# Reading a minibinder's interface with a DUF1579 protein

The surface this minibinder covers is a stretch of β-strands on a bacterial DUF1579 domain-containing protein. Threonines, valines and isoleucines make up much of it, with serines and charged residues alongside.

Target sequence: MTQPIGQKAAIPNKSLEQFRVLVGTWDTVGTHPLVPEAKVHGRVSFEWIEGGAFLIERSEINDDPRFPSGLAIFGHDDDQEDCTIVYFDSRGVSRVIHTTLQDNVWKQWRNAPGFSQRSTTTISADGNSMTSVGELSKDGKTWEGDLSLIYTRVK

Starting binder, 86 residues: SLGKYPSFVIAVLLFIHFLLEKADLKNPEHKRLSKELKALAKEVRKEAERIKKSSLSAEEKREARQKLYQKYVQKAFAIEAKMEAS

The two are predicted to dock like this:
């Protein structure tokens, strides 16, 4: 159920409650399977905004200033079943990404003509570590490896 | 080299190697857990090779590799938790 303009959402927003495990700050190590020795290090944070109505993700790469910083807002279109992420980065790129989180598996996907992306992120039982596997497809049928990440919660 | 493995296999092996690099070998429990991590990596490589050599379709192989990843990353998470507790 959507809330009228000018009313605060329940805290946390029940449509986004599955993402609560993400809240906090994480150190990241990113690698690509074709060049595993080329590591990038970053930081990602997730926090509730607008009194709990949305979850915002902020990301950056610490060791190469040419890599974009990112901003993403998790939401739920009350006319749809799954949640979406609206992503923006410092290059001016914007994307809409579909997402679910169930049984400690966080999935993200975007299907677009000629270029689709998906990721599977597995979360530890104690919620302090995550690993992700990225994949891409040029034809929507065959999938290749893409960026992989290790997330370690900052204490 | 990790560059010849499929993405799910690479991800779990990279995580195991990440944990091995974090271990403090002056800590006897970390030294013991490092041996468990090395054994875990050997199991992952053995299972990955079995899947590669199987008669499964390409999609069935991907599904098997995803299940392998889920199983072994959870085992690695359990070892990580023990390292942090010691």
């Amino acid at each position: 159920m959507t809330q009228p303009i000018g009313q605060k959402a329940a805290i946390p927003n029940k449509s986004l409650e599955q993402f609560r495990v993400l809240v906090g700050t994480w150190d990241t190590v990113g690698t690509h399977p074709l060049v595993p020795e080329a590591k990038v290090h970053g930081r990602v944070s997730f926090e509730w905004i607008e009194g709990g109505a949305f979850l915002i993700e902020r990301s950056e790469i610490n060791d190469d200033p040419r890599f974009p910083s990112g901003l993403a807002i998790f939401g739920h279109d009350d006319d749809q079943e799954d949640c979406t992420i609206v992503y923006f980065d410092s290059r001016g790129v914007s994307r809409v990404i579909h997402t679910t989180l169930q049984d400690n598996v966080w999935k993200q996907w975007r299907n677009a003509p000629g270029f689709s992306q998906r990721s599977t992120t597995t979360i530890s039982a104690d919620g302090n570590s995550m690993t992700s596997v990225g994949e891409l497809s040029k034809d929507g049928k065959t999938w290749e490896g893409d960026l992989s990440l290790i997330y370690t919660r900052v204490k | 080299s990790l560059g010849k493995y499929p993405s799910f296999v690479i991800a779990v092996l990279l995580f195991i190697h990440f944990l091995l690099e974090k271990a403090d070998l002056k800590n006897p429990e970390h030294k013991r857990l490092s041996k468990e991590l090395k054994a875990l990596a050997k199991e992952v490589r053995k299972e990955a090779e079995r899947i590669k050599k199987s008669s499964l379709s390409a999609e069935e192989k991907r599904e098997a590799r995803q299940k392998l990843y889920q199983k072994y990353v959870q085992k690695a998470f359990a070892i990580e938790a023990k390292m942090e507790a010691s």

All structures and binding outcomes here are computational predictions, not laboratory measurements.

The binder meets the target with two helices. On helix 1, F8 rests on target V133, F15 and F18 meet target I150, and E21 forms a salt bridge with target K39. On helix 3, Y69, V73 and F77 lie over target T122 and T131. Each mutant is made from and compared with the baseline, the best design so far.

## F8Y

What does adding a hydroxyl to binder F8 do?

F8Y ranks worse and is dropped. The original ring lies against target V133, but the mutant cannot be placed reliably on the target, so no new contacts explain the result.

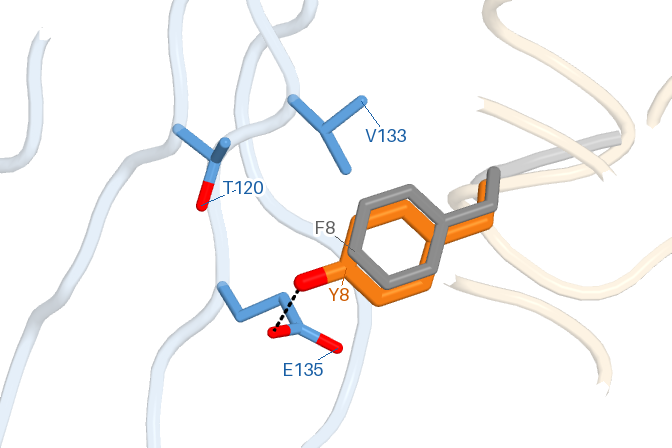
F8Y near target T120, V133 and E135, with the old side chain gray, the new one orange and target residues blue. Throughout, dashed lines are the polar contacts of just the one model drawn; the text follows the consensus of the predictions, so the two can differ.

## F15W

How does a larger ring fare at binder position 15?

F15W is expected to hurt greatly, so phenylalanine stays. F15 sits against target T131 and I150, whereas the mutant's placement is uncertain. Tryptophan may be too bulky for that space.

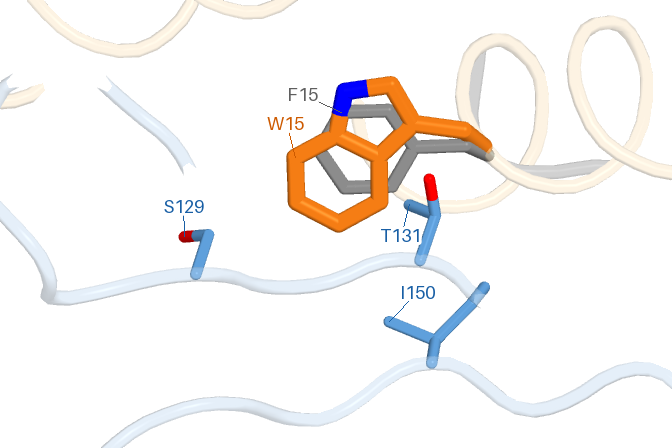
F15W beside target S129, T131 and I150.

## F8V and Y69M

What happens when each contacting helix gives up an aromatic ring?

F8V with Y69M ranks about the same and is not kept. In the baseline, both rings touch target V133, and Y69 hydrogen-bonds to target T122 and T131. The mutant sits differently: M69 meets target F88, S94, R95 and V96, while V8 only grazes target V86 and V96. A similar rank can therefore conceal a different interface.

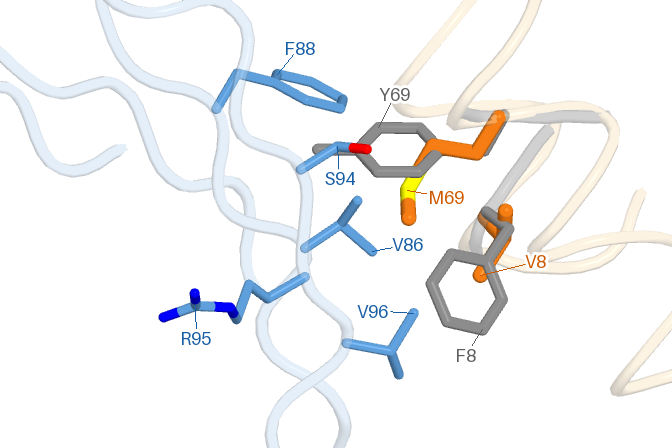
F8V and Y69M near target V86, F88, S94, R95 and V96, with the earlier binder overlaid on the new pose.

## Q70F

What follows from replacing a polar amide on helix 3 with a ring?

Q70F ranks better and becomes the baseline. Glutamine hydrogen-bonds to target T122, while phenylalanine lies against target V105 and T120. Their methyl groups plausibly offer enough nonpolar contact to outweigh the lost bond. On helix 1, A11 also gains contact with target V133, and L14 with target I150.

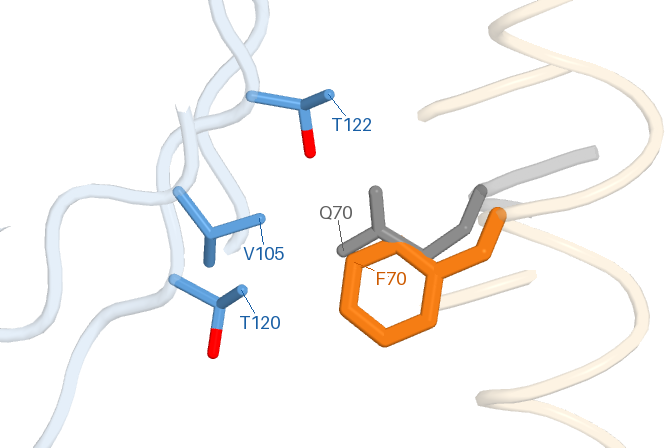
Q70F among target V105, T120 and T122.

## F15I and Y69H

How do isoleucine at binder position 15 and histidine at 69 compare with the baseline?

Together, F15I and Y69H rank far worse and are discarded. In the baseline, F15 covers target T131 and I150, and Y69 combines packing with hydrogen bonds around target T122 and T131. The mutant has no dependable pose. Histidine may lack tyrosine's reach, but either substitution could be responsible.

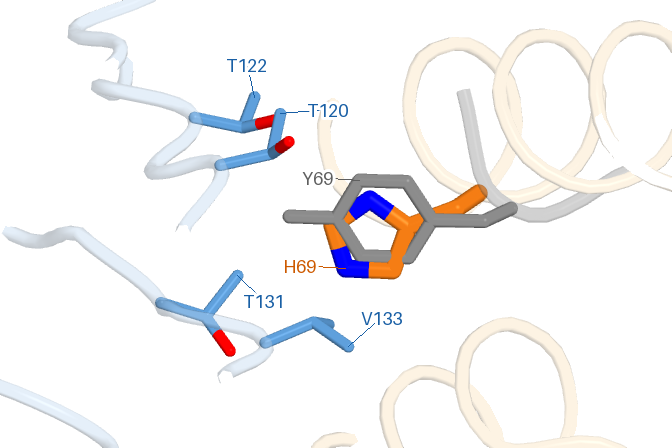
Y69H with target T120, T122, T131 and V133.

## F18I and F70A

What comes of shrinking binder F18 and F70 together?

F18I with F70A is expected to hurt badly, and the baseline stands. F18 contacts target V29 and I150, and F70 contacts target V105 and T120. Without these rings, the binder's position is unresolved. Alanine probably leaves the second patch uncovered, though the pair does not isolate that effect.

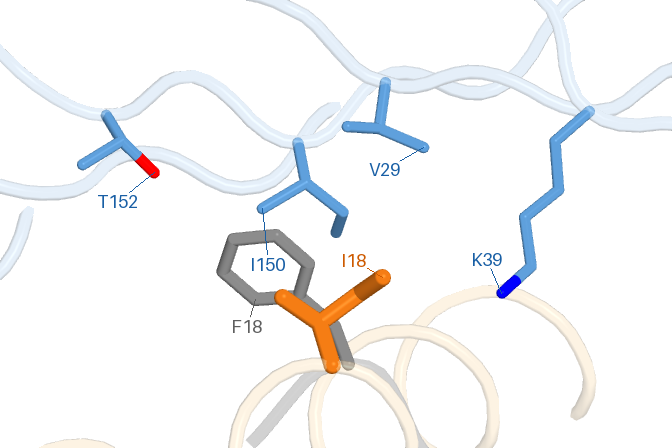
F18I near target V29, K39, I150 and T152.

## A11G and F18V

How does the design respond to two smaller residues on helix 1?

A11G with F18V ranks far better, and both are carried forward. V18 keeps the ring's contacts with target V29 and I150. Where A11 presses on target V133, G11 only brushes target T131, V133 and I150. Elsewhere, binder H17 meets target K39 as the E21 salt bridge disappears, and binder Y69 rearranges its hydrogen bonds. Less bulk may let the helix settle more comfortably, but neither substitution can be credited alone.

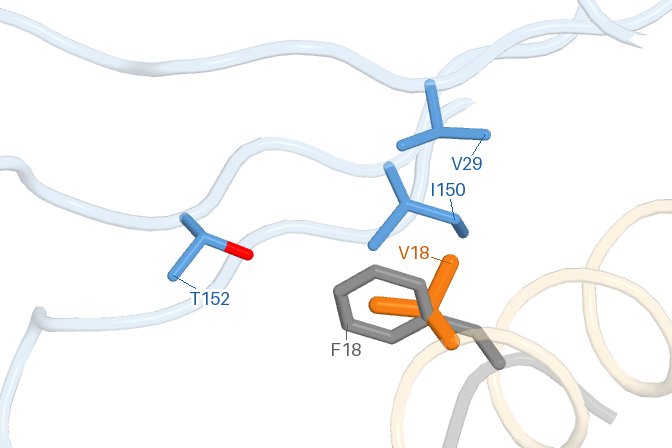
F18V beside target V29, I150 and T152.

## V18S

What if binder position 18 becomes smaller still, and polar?

V18S ranks far worse, so valine remains. Valine touches target V29 and I150, whereas serine hardly reaches I150. The salt bridge from binder E21 to target K39 returns without rescuing the mutant. This patch appears to need a nonpolar side chain large enough to span it.

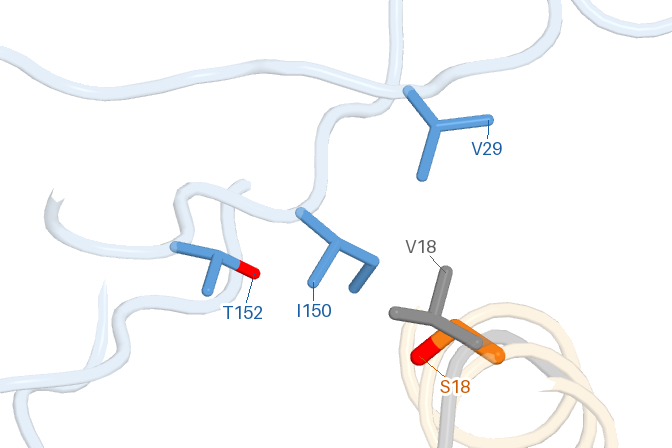
V18S with target V29, I150 and T152.

## F8L and E84P

What is the effect of leucine on helix 1 and proline late in helix 3?

F8L with E84P is expected to hurt substantially, and neither is kept. F8 lies on target T120 and V133, while E84 has no consistent partner. No trustworthy arrangement emerges for the mutant. Losing the flat ring could matter, as could proline's tendency to disrupt helices.

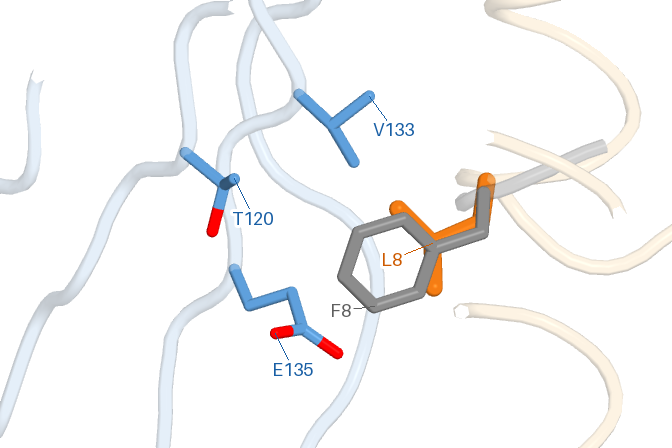
F8L near target T120, V133 and E135, with the mutant overlaid on the earlier pose.

## H17D and R62D

How do two aspartates fare among the target's charged residues?

H17D with R62D leaves the ranking essentially unchanged, and the baseline stays. On helix 1, D17 adds a salt bridge to the contact histidine makes with target K39. On helix 3, R62 pairs with target E135 but lies near the like-charged target R118. D62 reverses this, pairing with R118 while sitting close to E135. One attraction and one repulsion remain, which may explain why little changes.

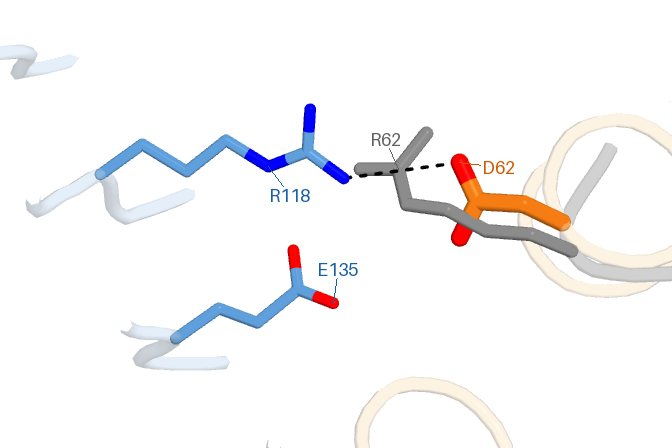
R62D with target R118 and E135.

## Y69Q and F77Q

What happens when glutamines replace two rings on helix 3?

Y69Q with F77Q ranks far worse and is set aside. Y69 covers target T122, T131 and V133, and F77 covers target T122, I123, S124 and S129. The mutant cannot be positioned with confidence. Flexible amides are probably poor replacements for these broad packing surfaces.

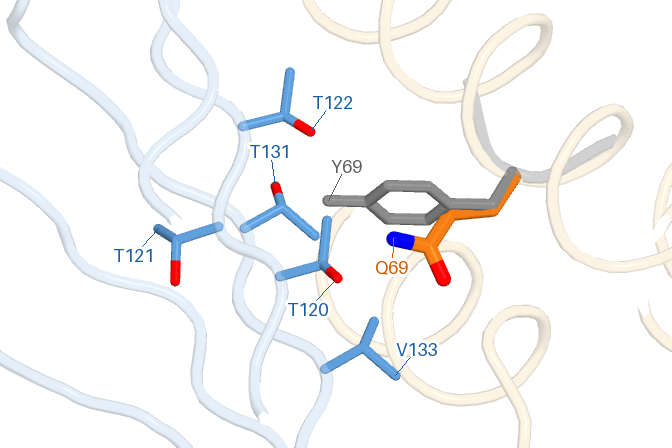
Y69Q near target T120, T121, T122, T131 and V133, with the mutant superimposed on the earlier pose.

## Y69F and F77Q

And if binder position 69 stays aromatic alongside F77Q?

Y69F with F77Q also ranks far worse, leaving the baseline intact. Its pose is again uncertain. Phenylalanine lacks the hydroxyl with which Y69 can bond to target T122 and T131, and F77's ring is still missing. The shared F77Q is a natural suspect, but the hydroxyl may matter too.

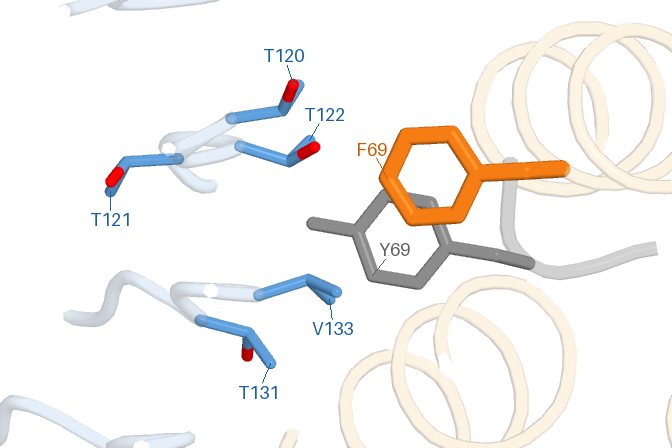
Y69F among target T120, T121, T122, T131 and V133.

## G3F and F77E

What results from adding a ring to the binder's opening loop and making position 77 acidic?

G3F with F77E is expected to hurt severely and is not adopted. G3 only skims target P36, while F77 rests on target T122 through S124 and on S129. The mutant's contacts are too uncertain to read. Charge at a packing position or bulk in the loop could each be costly.

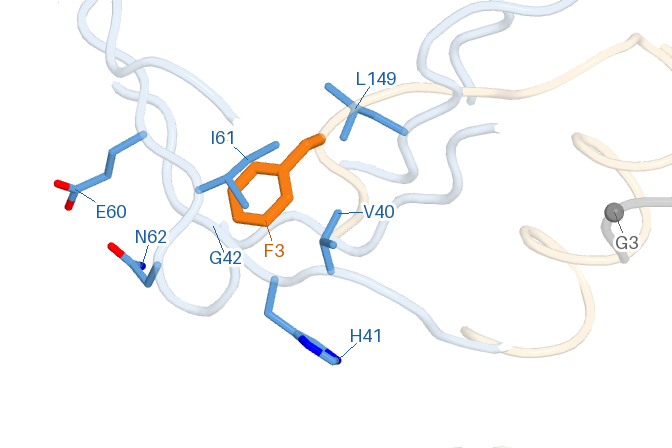
G3F near target V40, H41, G42, E60, I61, N62 and L149, with the mutant overlaid on the earlier pose.

## F15K and H17E

How does helix 1 fare with a new lysine and glutamate?

F15K with H17E is expected to help, and this mutant becomes the baseline. K15 preserves phenylalanine's contact with target I150, presumably through its hydrocarbon stem. E17 touches target K39 as histidine does and adds a salt bridge, while binder E21 regains its own bridge to K39. Charge pairing is a plausible contributor, although D17 forms a similar bridge in a mutant with no net gain, and the two substitutions are not separated here.

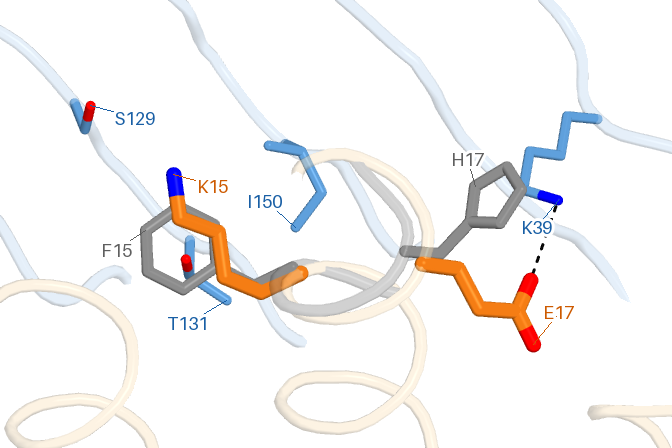
F15K and H17E with target K39, S129, T131 and I150.

## F77T

What does changing binder F77 alone to threonine do?

F77T ranks far worse, so the ring is retained. Phenylalanine spans target T122, I123, S124 and S129, but threonine makes no lasting contact, and the binder shifts. This single substitution suggests that F77 anchors helix 3, consistent with the mutants containing F77Q or F77E.

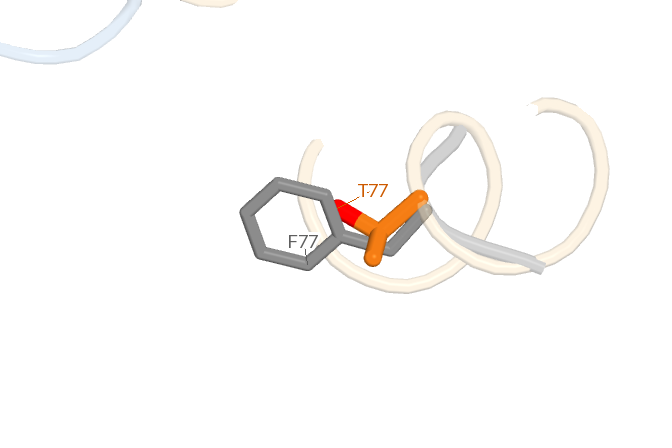
F77T, with the earlier binder superimposed on the new pose and no target residue drawn.

## F8Y on the current baseline

How does tyrosine at binder position 8 fare in this background?

This time F8Y makes no appreciable difference to the ranking, and F8 stays. Tyrosine keeps the packing against target T120 and V133 and adds a hydrogen bond to T120. That bond may merely repay the cost of taking the hydroxyl out of water. Since F8Y ranks worse in the starting design, its effect appears to depend on the surrounding sequence.

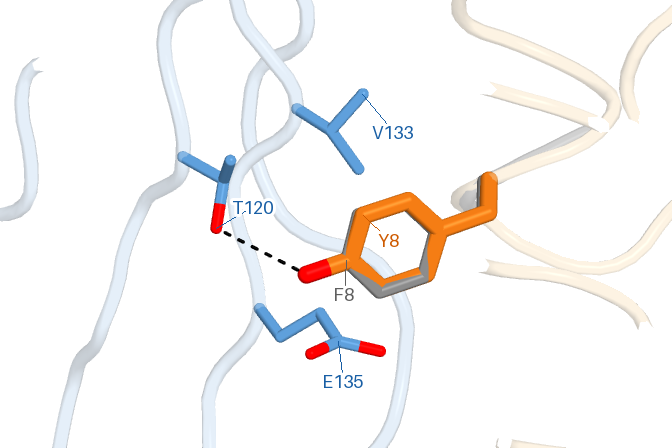
F8Y beside target T120, V133 and E135.

## V18A and E80Q

What follows from trimming binder V18 and neutralizing E80 on helix 3?

V18A with E80Q ranks worse and is dropped. Alanine loses valine's contacts with target V29 and I150, whereas Q80 keeps glutamate's hydrogen bond to target S129. Binder E17 and F77 also lose some packing. Given the V18S result, position 18 is the likelier cause, though E80Q may contribute.

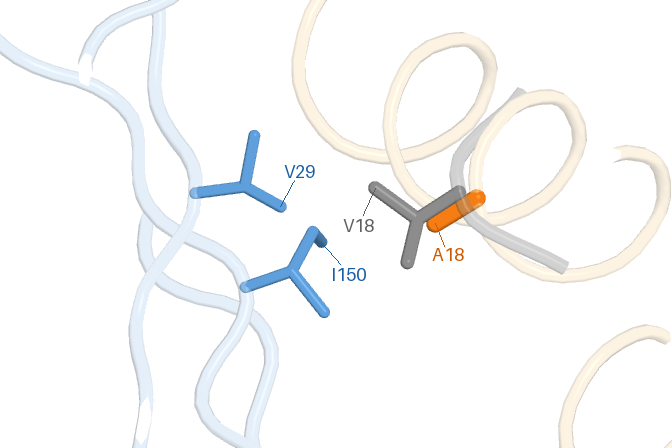
V18A with target V29 and I150.

## The resulting design

The best design overall carries A11G, F15K, H17E, F18V and Q70F. It ranks far better than the start, and its interface is predicted with confidence.

Final sequence: SLGKYPSFVIGVLLKIEVLLEKADLKNPEHKRLSKELKALAKEVRKEAERIKKSSLSAEEKREARQKLYFKYVQKAFAIEAKMEAS

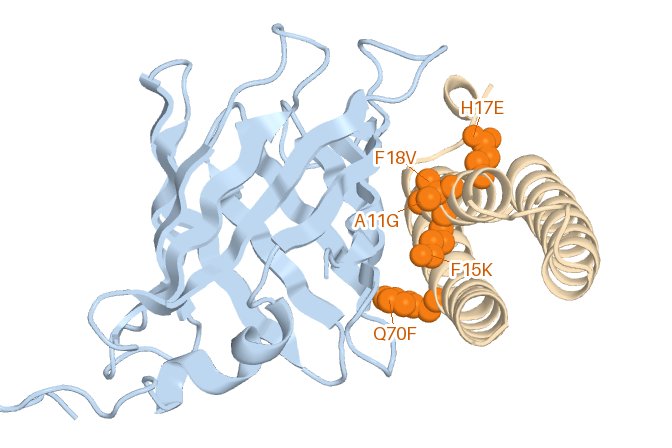
The final complex, with the target pale blue, the binder pale orange and side chains that differ from the start as orange spheres.

## What this target wants from a binder

On helix 3, the predictions favor aromatic rings across the target's strands. F77 belongs over target T122 through S124, and F70 against target V105 and T120, each supported by a single substitution. Y69 supplies packing and hydrogen bonds at target T122 and T131, although it is never changed alone.

On helix 1, they favor a ring at position 8 against target T120 and V133, and glycine at 11 together with a compact, nonpolar valine at 18 against target V29 and I150. Lysine at 15 works in combination with glutamate at 17, which joins E21 in pairing with target K39.

The predictions disfavor replacing F77 with a small or polar residue, shrinking position 18 below valine, and placing tryptophan at 15. Reversing the charge at binder position 62, tried only alongside H17D, brings no expected gain, perhaps because target R118 and E135 present both signs there.